# Design review: a minibinder for a Streptomyces MarR-type protein

## The starting interface

The target is an HTH MarR-type domain-containing protein from Streptomyces, possibly a single domain of it, and the binder is a 90-residue, four-helix minibinder. All structures and binding outcomes here come from prediction, and none has been measured.

Target sequence: MVTTIRNAGRWPPDRPKGDFVDEPHTSDSLPAAGDPWRDTGRLWERVVPLFSTVESRLDRVLLHRHGIGLASLMALGAVTRSHPEPATVGSVARHLGVNASSASRLLAQLEQSGWVNRSSAPCDRRISRLRATEAGRGVWDRASRTLDHELRTAFHVLAFHEKYAHIVARLCRTGGTGPCDGPSSP

Starting binder sequence: SIFEVFSRLLSKSGKKYSRRERFLLFMIAYLEEKIKEYSSKLTKEEIKELREFLEEAQERIEKAKSDEDLVDIFRDLLEPMEFIERIARR

Folding the sequences together gives this model.
Amino acid sequence: MVTTIRNAGRWPPDRPKGDFVDEPHTSDSLPAAGDPWRDTGRLWERVVPLFSTVESRLDRVLLHRHGIGLASLMALGAVTRSHPEPATVGSVARHLGVNASSASRLLAQLEQSGWVNRSSAPCDRRISRLRATEAGRGVWDRASRTLDHELRTAFHVLAFHEKYAHIVARLCRTGGTGPCDGPSSP
Amino acid sequence: SIFEVFSRLLSKSGKKYSRRERFLLFMIAYLEEKIKEYSSKLTKEEIKELREFLEEAQERIEKAKSDEDLVDIFRDLLEPMEFIERIARR
């Protein structure tokens, strides 16, 4: 299947040896005129900053609608995903890629808000065990849906897909106010 | 949900990701959700191949040493993006 000629739009694409993407961005072969891949570096430089804007918007929306910041929501998610096992400060810190003191602060805020419960481990009272409360699971569910909606909307605005790139390019060349203005304006 | 997948990918290795790496993980999360959403329009082999492609992309993000490595991953991720969009129109 993978090596068959012309999959008729199936996955994976037909990839005869040497015809796939000749090279990513090396100089041993220049892209052909009209090749949508030749502007990949330019697209990359445009979309990464737009994504950063999206990330900032997500935090504001979460705080306004749900009273929870993005970092706290990620910590709540780590606790929720640990079920049926309780989470620990260490496991949350590892999952978030932050140090233990940062994870501890986030978890304390979640506990203060009533979204996680804390208890001591039977084998070592220094080990805190954390579980999401019913309220915490509710916040997780609602906030996750809000974020899912915002991420889906933002992704369509980023316009790096071939279809959207064509539309964006046309609007930018005619002086339109479309995606060139819209995506950068949270 | 896209956010559930994205959050899971961000937490998988315990590594703190750069802005560029997070964007690529977001693309992967989007694609994983789209594969699930359009599963009735895909064969089991296509789903398997797409998921393997995305898993490999995740591994490449972990091993990336430069922005050029990340741009290469971005370029490669555009292929399943286009495929999924074509499936959506069927």

Binder helix 1 places Phe3 in a pocket lined by the target's Leu70, Leu73, Met74, Trp140 and Leu147. Helix 2 lays Phe23, Phe26, Met27 and Tyr30 across a central hydrophobic patch around target Phe51 and Phe155, flanked by salt bridges to target Glu55 and Arg152. Helix 4 runs along target Trp37, Thr40 and Trp44, and joins helix 3 in surrounding Trp11 on a target loop.

Every substitution is in the binder, and each step is made on the running best and compared with it.

## The central patch and its flanks

Step 1 combines Arg19Phe, Arg75Asn and Arg90Gln, and is expected to reduce affinity greatly. Beforehand, binder Arg19 rests against target Val48 and Ser52, binder Arg75 touches target Thr40, and binder Arg90 lies near the like-charged target Arg10. The variant cannot be placed reliably on the target, so no new contacts are available to explain the loss. The starting design remains the running best.

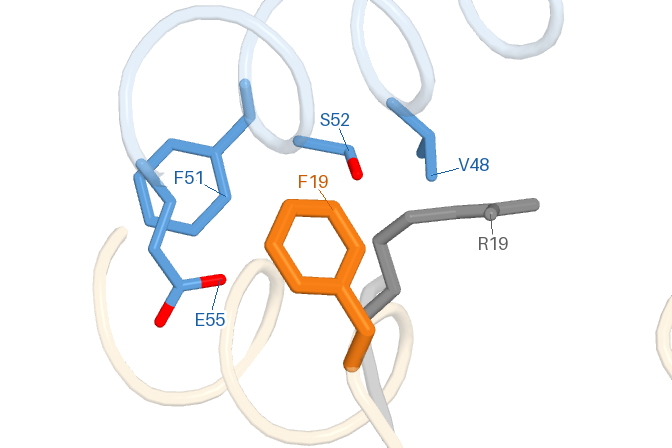
Arg19Phe beside target Val48, Phe51, Ser52 and Glu55, with the old side chain in gray, the new one in orange and target residues in blue. Here and below, any dashes link polar atoms that lie close in one sampled model; the discussion ignores those that don't recur across predictions.

Step 2, Phe26Tyr with Asp72Ser, is predicted to be helpful, and both are carried forward. Binder Tyr26 keeps the phenylalanine's contacts with target Phe51, Leu151 and Phe155, while binder position 72 has no stable contact before or after. Binder Phe6 also comes to touch target Met74. A ring with a polar tip may suit a hydrophobic patch bordered by target Glu55, but neither substitution is tested alone.

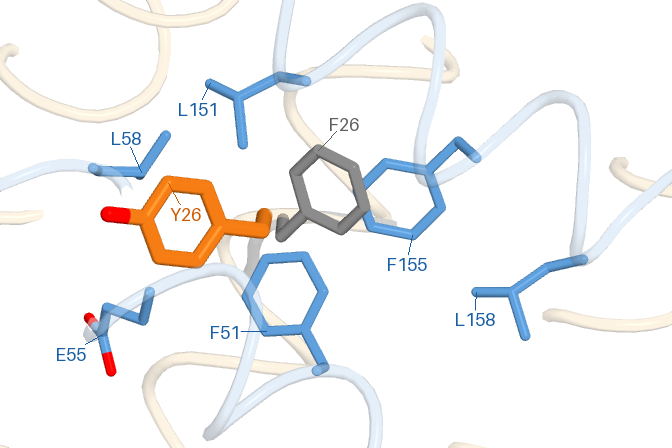
Phe26Tyr among target Phe51, Glu55, Leu151 and Phe155.

Step 3 introduces Ser7Leu and Glu68Gln, a pair expected to enhance affinity. Binder Ser7 only grazes target Arg81 and Trp140, whereas Leu7 sits against target Met74, Gly77 and Trp140 and makes a backbone hydrogen bond to target His95. Binder position 68 stays out of steady contact. Burial of the larger nonpolar side chain is a plausible, though unisolated, explanation. Both substitutions join the running best.

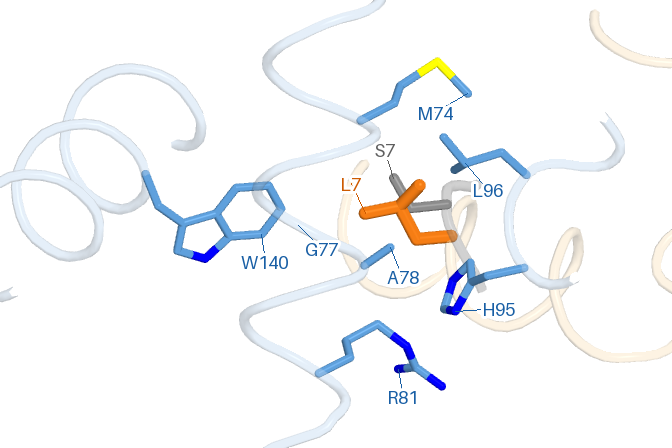
Ser7Leu with target Met74, Gly77, Arg81, His95 and Trp140.

In step 4, Arg19His and Glu85Lys are predicted to leave affinity about unchanged. Binder His19 still touches target Ser52, and adds contact with target Phe51 and a hydrogen bond to target Glu55. The charge reversal at binder position 85 trades a salt bridge with target Lys163 for a hydrogen bond to the backbone of target Ala159 and contact with target Phe160. Gains and losses may cancel, and neither substitution is kept.

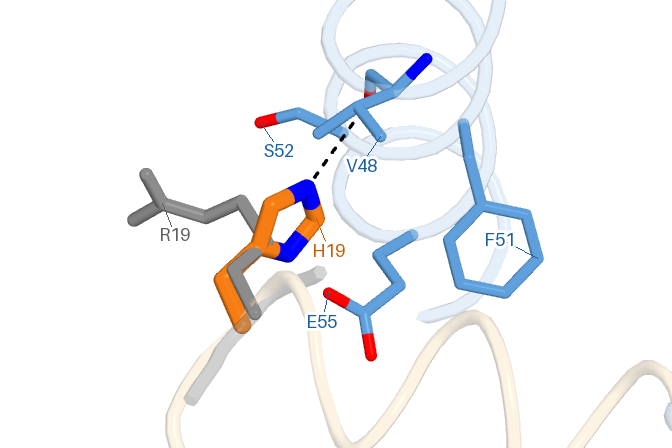
Arg19His near target Val48, Phe51, Ser52 and Glu55.

Step 5 makes Glu4Arg, Arg22Lys and Arg75Ile, which together are predicted to be harmful. Binder Arg4 gains a salt bridge with target Asp141, but Lys22 loses the arginine's bridge to target Glu55. Binder Ile75 holds target Thr40 and lets go of target Trp37. The binder also shifts, detaching its Glu46 from target Arg10 and Trp11. These losses appear to outweigh the new charge pair, and the set is dropped.

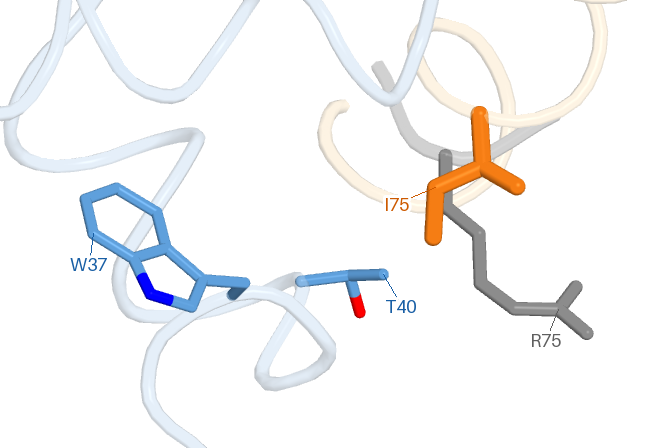
Arg75Ile next to target Trp37 and Thr40.

## The Trp140 pocket, the Phe51 surface and the target loops

Step 6 pairs Phe3Val with Ser11Gly and is expected to reduce affinity. The smaller binder Val3 gives up target Leu70, Leu73, Met74 and Trp140, touching target Ser144, Leu147 and Asp148. Binder Gly11 only brushes target His95, which the serine rests against, and binder Ile2 loses its backbone hydrogen bond to target Asp148. Helix 1 seems less well seated in this combination, which is not retained.

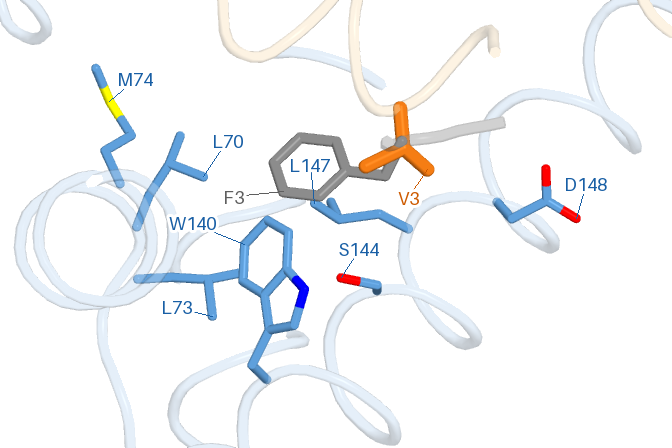
Phe3Val with target Leu70, Leu73, Met74, Trp140, Leu147 and Asp148.

Phe23Ile and Leu78Ser, in step 7, are predicted to be harmful and are set aside. Binder Phe23 spans target Trp44, Val47, Phe51 and Phe155; isoleucine picks up target Val48 but misses Val47 and Phe155. Binder Ser78 still touches target Trp37 but no longer reaches target Glu162. Both substitutions remove nonpolar surface, so either could account for the loss.

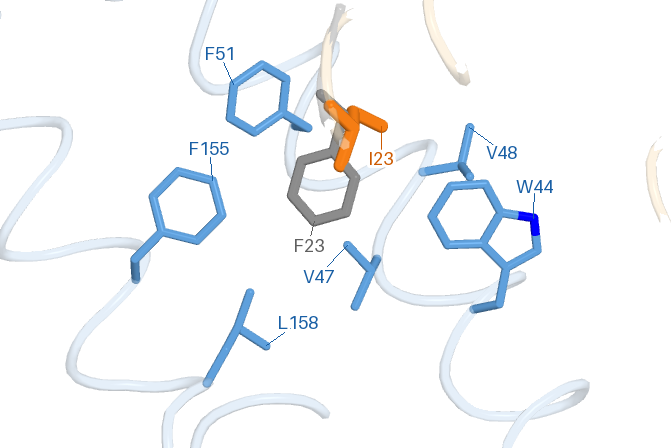
Phe23Ile facing target Trp44, Val47, Val48, Phe51 and Phe155.

Step 8 tries Tyr30Thr and Pro80Glu, with an expected reduction in affinity. Binder Thr30 keeps the tyrosine's contact with target Phe155. Binder Glu80 forms a salt bridge with target Arg6 in place of the proline's contact with target Trp11. The binder moves, and its Glu46 and Glu49 part from target Trp11 and Pro12. A looser hold on this loop may be the cost, and the running best stands.

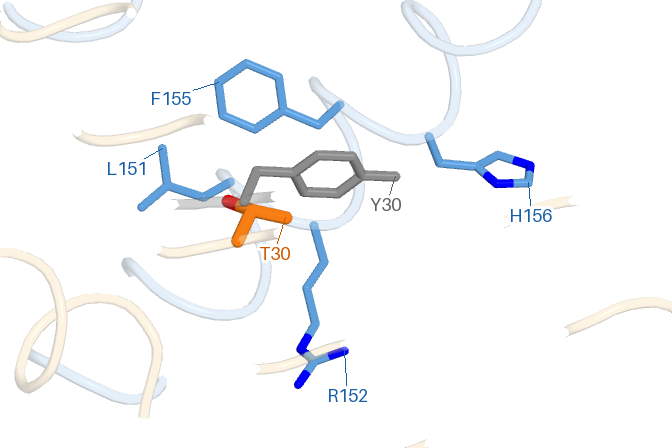
Tyr30Thr alongside target Leu151, Arg152, Phe155 and His156.

Step 9, Arg20Val with Phe23Trp, is predicted to be harmless but no improvement. Binder Val20 keeps target Trp44 and exchanges target Val48 for Phe51. Binder Trp23 retains target Phe51 and Phe155, leaving the target's Trp44 and Val47 for its Val54, Glu55, Leu58 and Leu151. Meanwhile binder Tyr26 loses target Phe51. The patch seems to accommodate a larger ring by redistributing contacts, and the pair is not adopted.

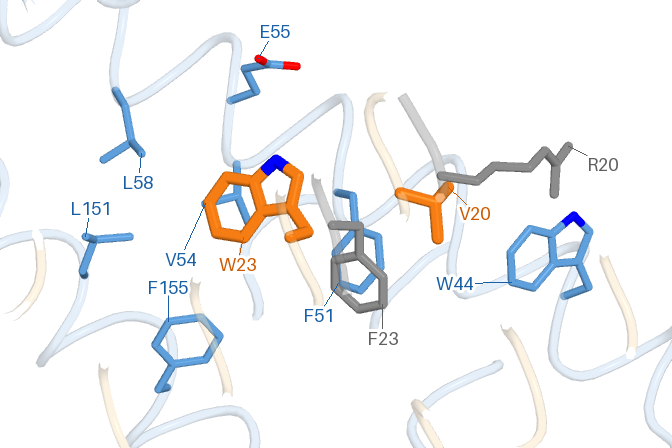
Phe23Trp and Arg20Val with target Trp44, Phe51, Val54, Glu55, Leu58 and Phe155.

Step 10 combines Phe3Val and Tyr26Arg, and is expected to reduce affinity sharply. Binder Arg26 pairs with target Glu55 but abandons target Phe51, Leu151 and Phe155. Binder Val3 touches only target Leu147 and Asp148, the binder shifts, and its Ile2 again loses the hydrogen bond to target Asp148. A salt bridge is probably poor compensation for a buried ring, although the valine may contribute to the loss. Both are discarded.

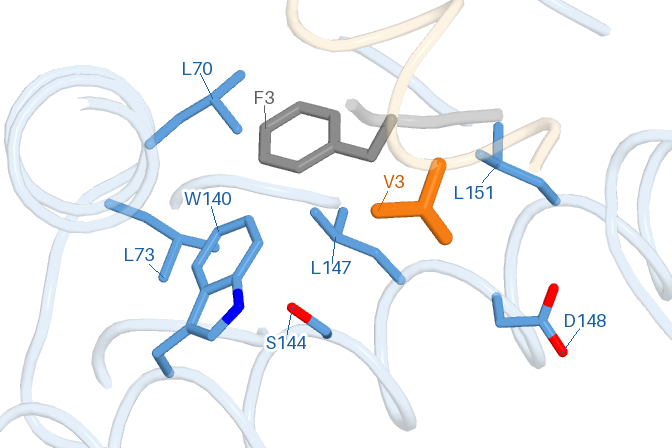
Phe3Val amid target Leu70, Leu73, Trp140, Leu147, Asp148 and Leu151.

In step 11, Lys16Arg and Glu56Asp are predicted to be neutral. Binder Arg16 settles against target Gly97, which the lysine only skims, and binder position 56 has no lasting contact in either form. Both substitutions preserve charge away from the core of the interface, which may be why little changes. Neither is carried forward.

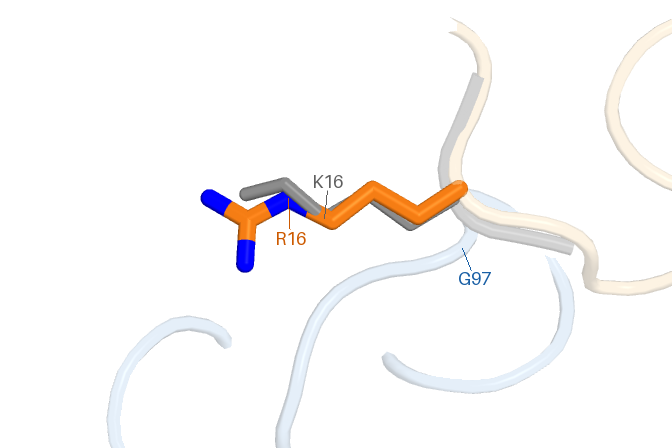
Lys16Arg beside target Gly97.

Gly14Tyr and Tyr26Ile make up step 12, which is predicted to be very harmful. In the running best, binder Gly14 lies just within reach of target Arg94 and Gly97, and binder Tyr26 covers the central patch. The variant has no dependable modelled placement, so contacts cannot settle the cause. Losing a flexible loop glycine and losing the aromatic ring are both plausible, and the pair is dropped.

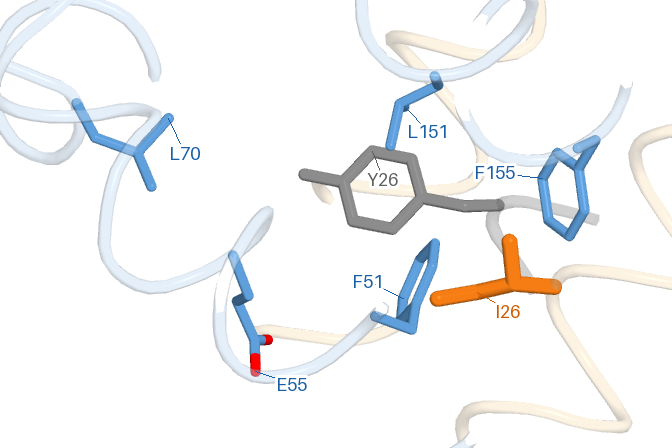
Tyr26Ile with target Phe51, Glu55, Leu70, Leu151 and Phe155.

## Helix 1 and the rim of the interface

Step 13 brings together Phe3Val, Lys16Gln and Arg20Gly, and is expected to enhance affinity. All three enter the running best. Binder Val3 loses target Leu70 and Leu73, but this time holds target Met74 and Trp140 along with Ser144 and Leu147. Binder Gln16 makes firmer contact with target Gly97, while Gly20 largely withdraws from target Trp44 and Val48. Binder Phe6 and Tyr26 close on target Met74, and binder Leu7 reaches target Arg81.

Unlike in steps 6 and 10, binder Ile2 keeps its hydrogen bond to target Asp148. Valine therefore seems acceptable when helix 1 stays seated, though the gain cannot be assigned to any single substitution.

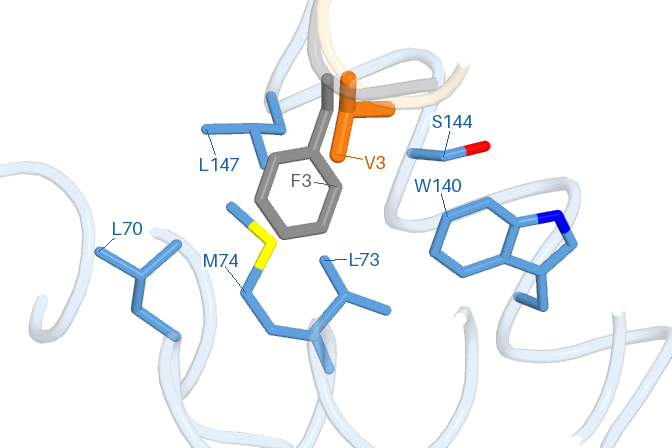
Phe3Val among target Leu70, Leu73, Met74, Trp140, Ser144 and Leu147.

Step 14, Ser11Gly with Arg90Gln, is predicted to be harmless, with no gain, and is not kept. Binder Gly11 retains only a slight touch on target His95, and binder Gln90 loses the arginine's hydrogen bond to the backbone of target Gly9. Neither contact appears essential. Binder Val3 and Gly11 coexist here without penalty, suggesting that the loss in step 6 depends on the surrounding sequence.

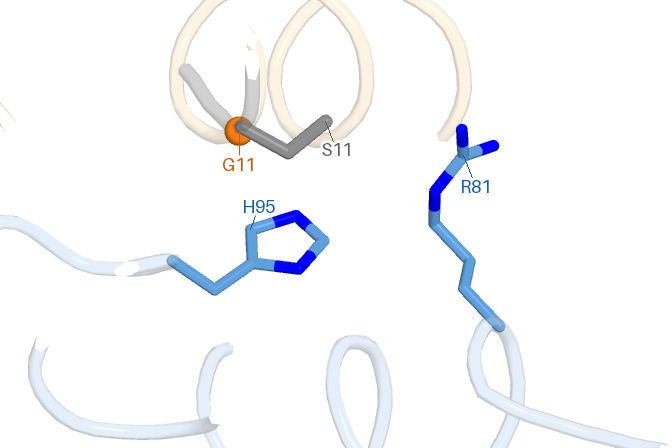
Ser11Gly near target Arg81 and His95.

For step 15, Pro80Ala and Arg90Gln, the expected affinity is about the same. Binder Ala80 preserves the contact with target Trp11 that glutamate loses in step 8, so a small nonpolar residue may suffice. Binder Gln90 leaves the target, binder Asp67 loses a hydrogen bond to target Trp44, and binder Glu79 gains a salt bridge with target Arg15. The running best is unchanged.

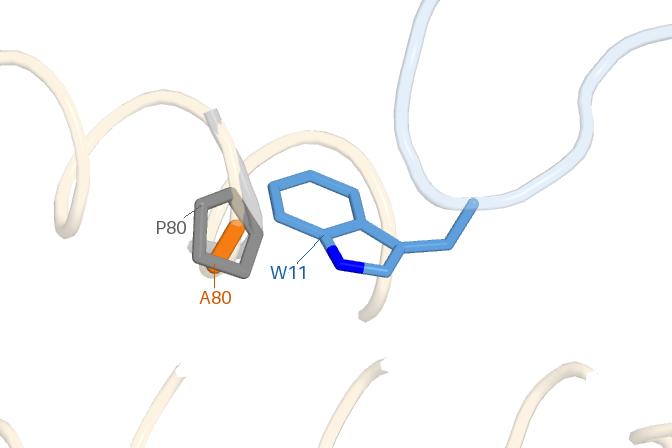
Pro80Ala next to target Trp11.

Step 16 pairs Glu33Val with Arg90Gln and is predicted to make no appreciable difference. Binder Glu33 forms a salt bridge with target Arg152 but also lies near the like-charged target Asp148. Valine scarcely reaches that arginine, and may remove attraction and repulsion in similar measure. Binder Gln90 again lacks the bond to target Gly9. Neither substitution is retained.

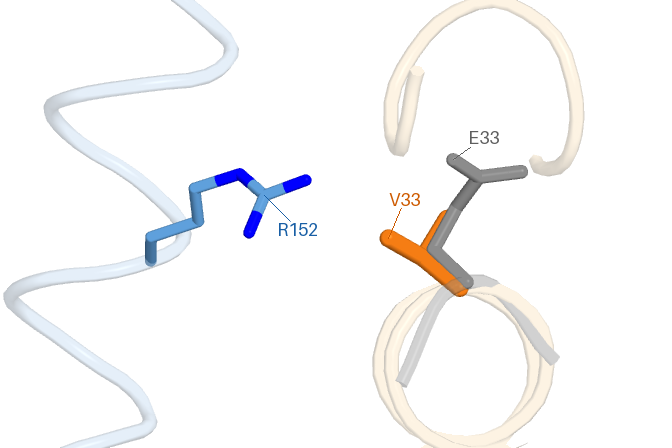
Glu33Val beside target Arg152.

## The whole interface

The overall best is the design from step 13, which is predicted to bind far better than the start. It carries Phe3Val, Ser7Leu, Lys16Gln, Arg20Gly, Phe26Tyr, Glu68Gln and Asp72Ser.

Final binder sequence: SIVEVFLRLLSKSGKQYSRGERFLLYMIAYLEEKIKEYSSKLTKEEIKELREFLEEAQERIEKAKSDQDLVSIFRDLLEPMEFIERIARR

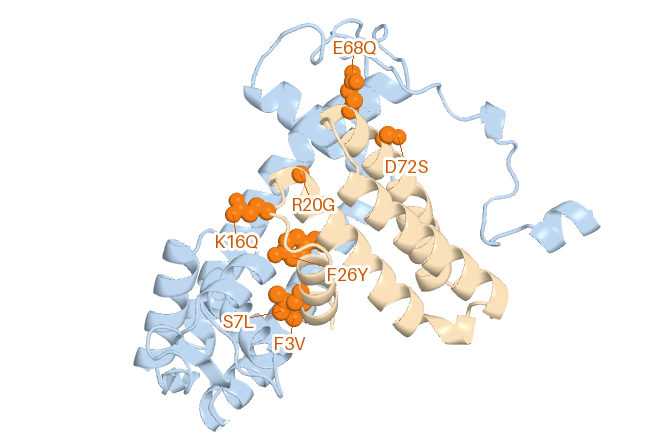
The final complex, with the target in pale blue, the binder in pale orange and side chains that differ from the start as orange spheres.

The predictions favor aromatic side chains at binder positions 23 and 26, covering the target's Phe51, Leu151 and Phe155. Position 23 accepts phenylalanine or tryptophan, and tyrosine at position 26 also hydrogen bonds to target Glu55 in the final model. On binder helix 1, they favor leucine at position 7 against target Met74 and Trp140, with a hydrophobic residue at position 3. Valine serves there only in some combinations, those that preserve its contact with these same target residues and the backbone bond from binder Ile2 to target Asp148.

The favored designs also keep target Trp11 enclosed by binder Glu46, Leu50, Phe53, Phe83 and a small nonpolar residue at position 80. Binder positions 16, 20, 33, 85 and 90 appear more permissive.

Because every step changes several residues, the cautions are inferences. The predictions argue against isoleucine at binder position 23, isoleucine or arginine at position 26, and combinations that pull the binder off the target's Trp11 loop. Wherever a new salt bridge comes with a shifted binder and lost hydrophobic packing, predicted affinity falls.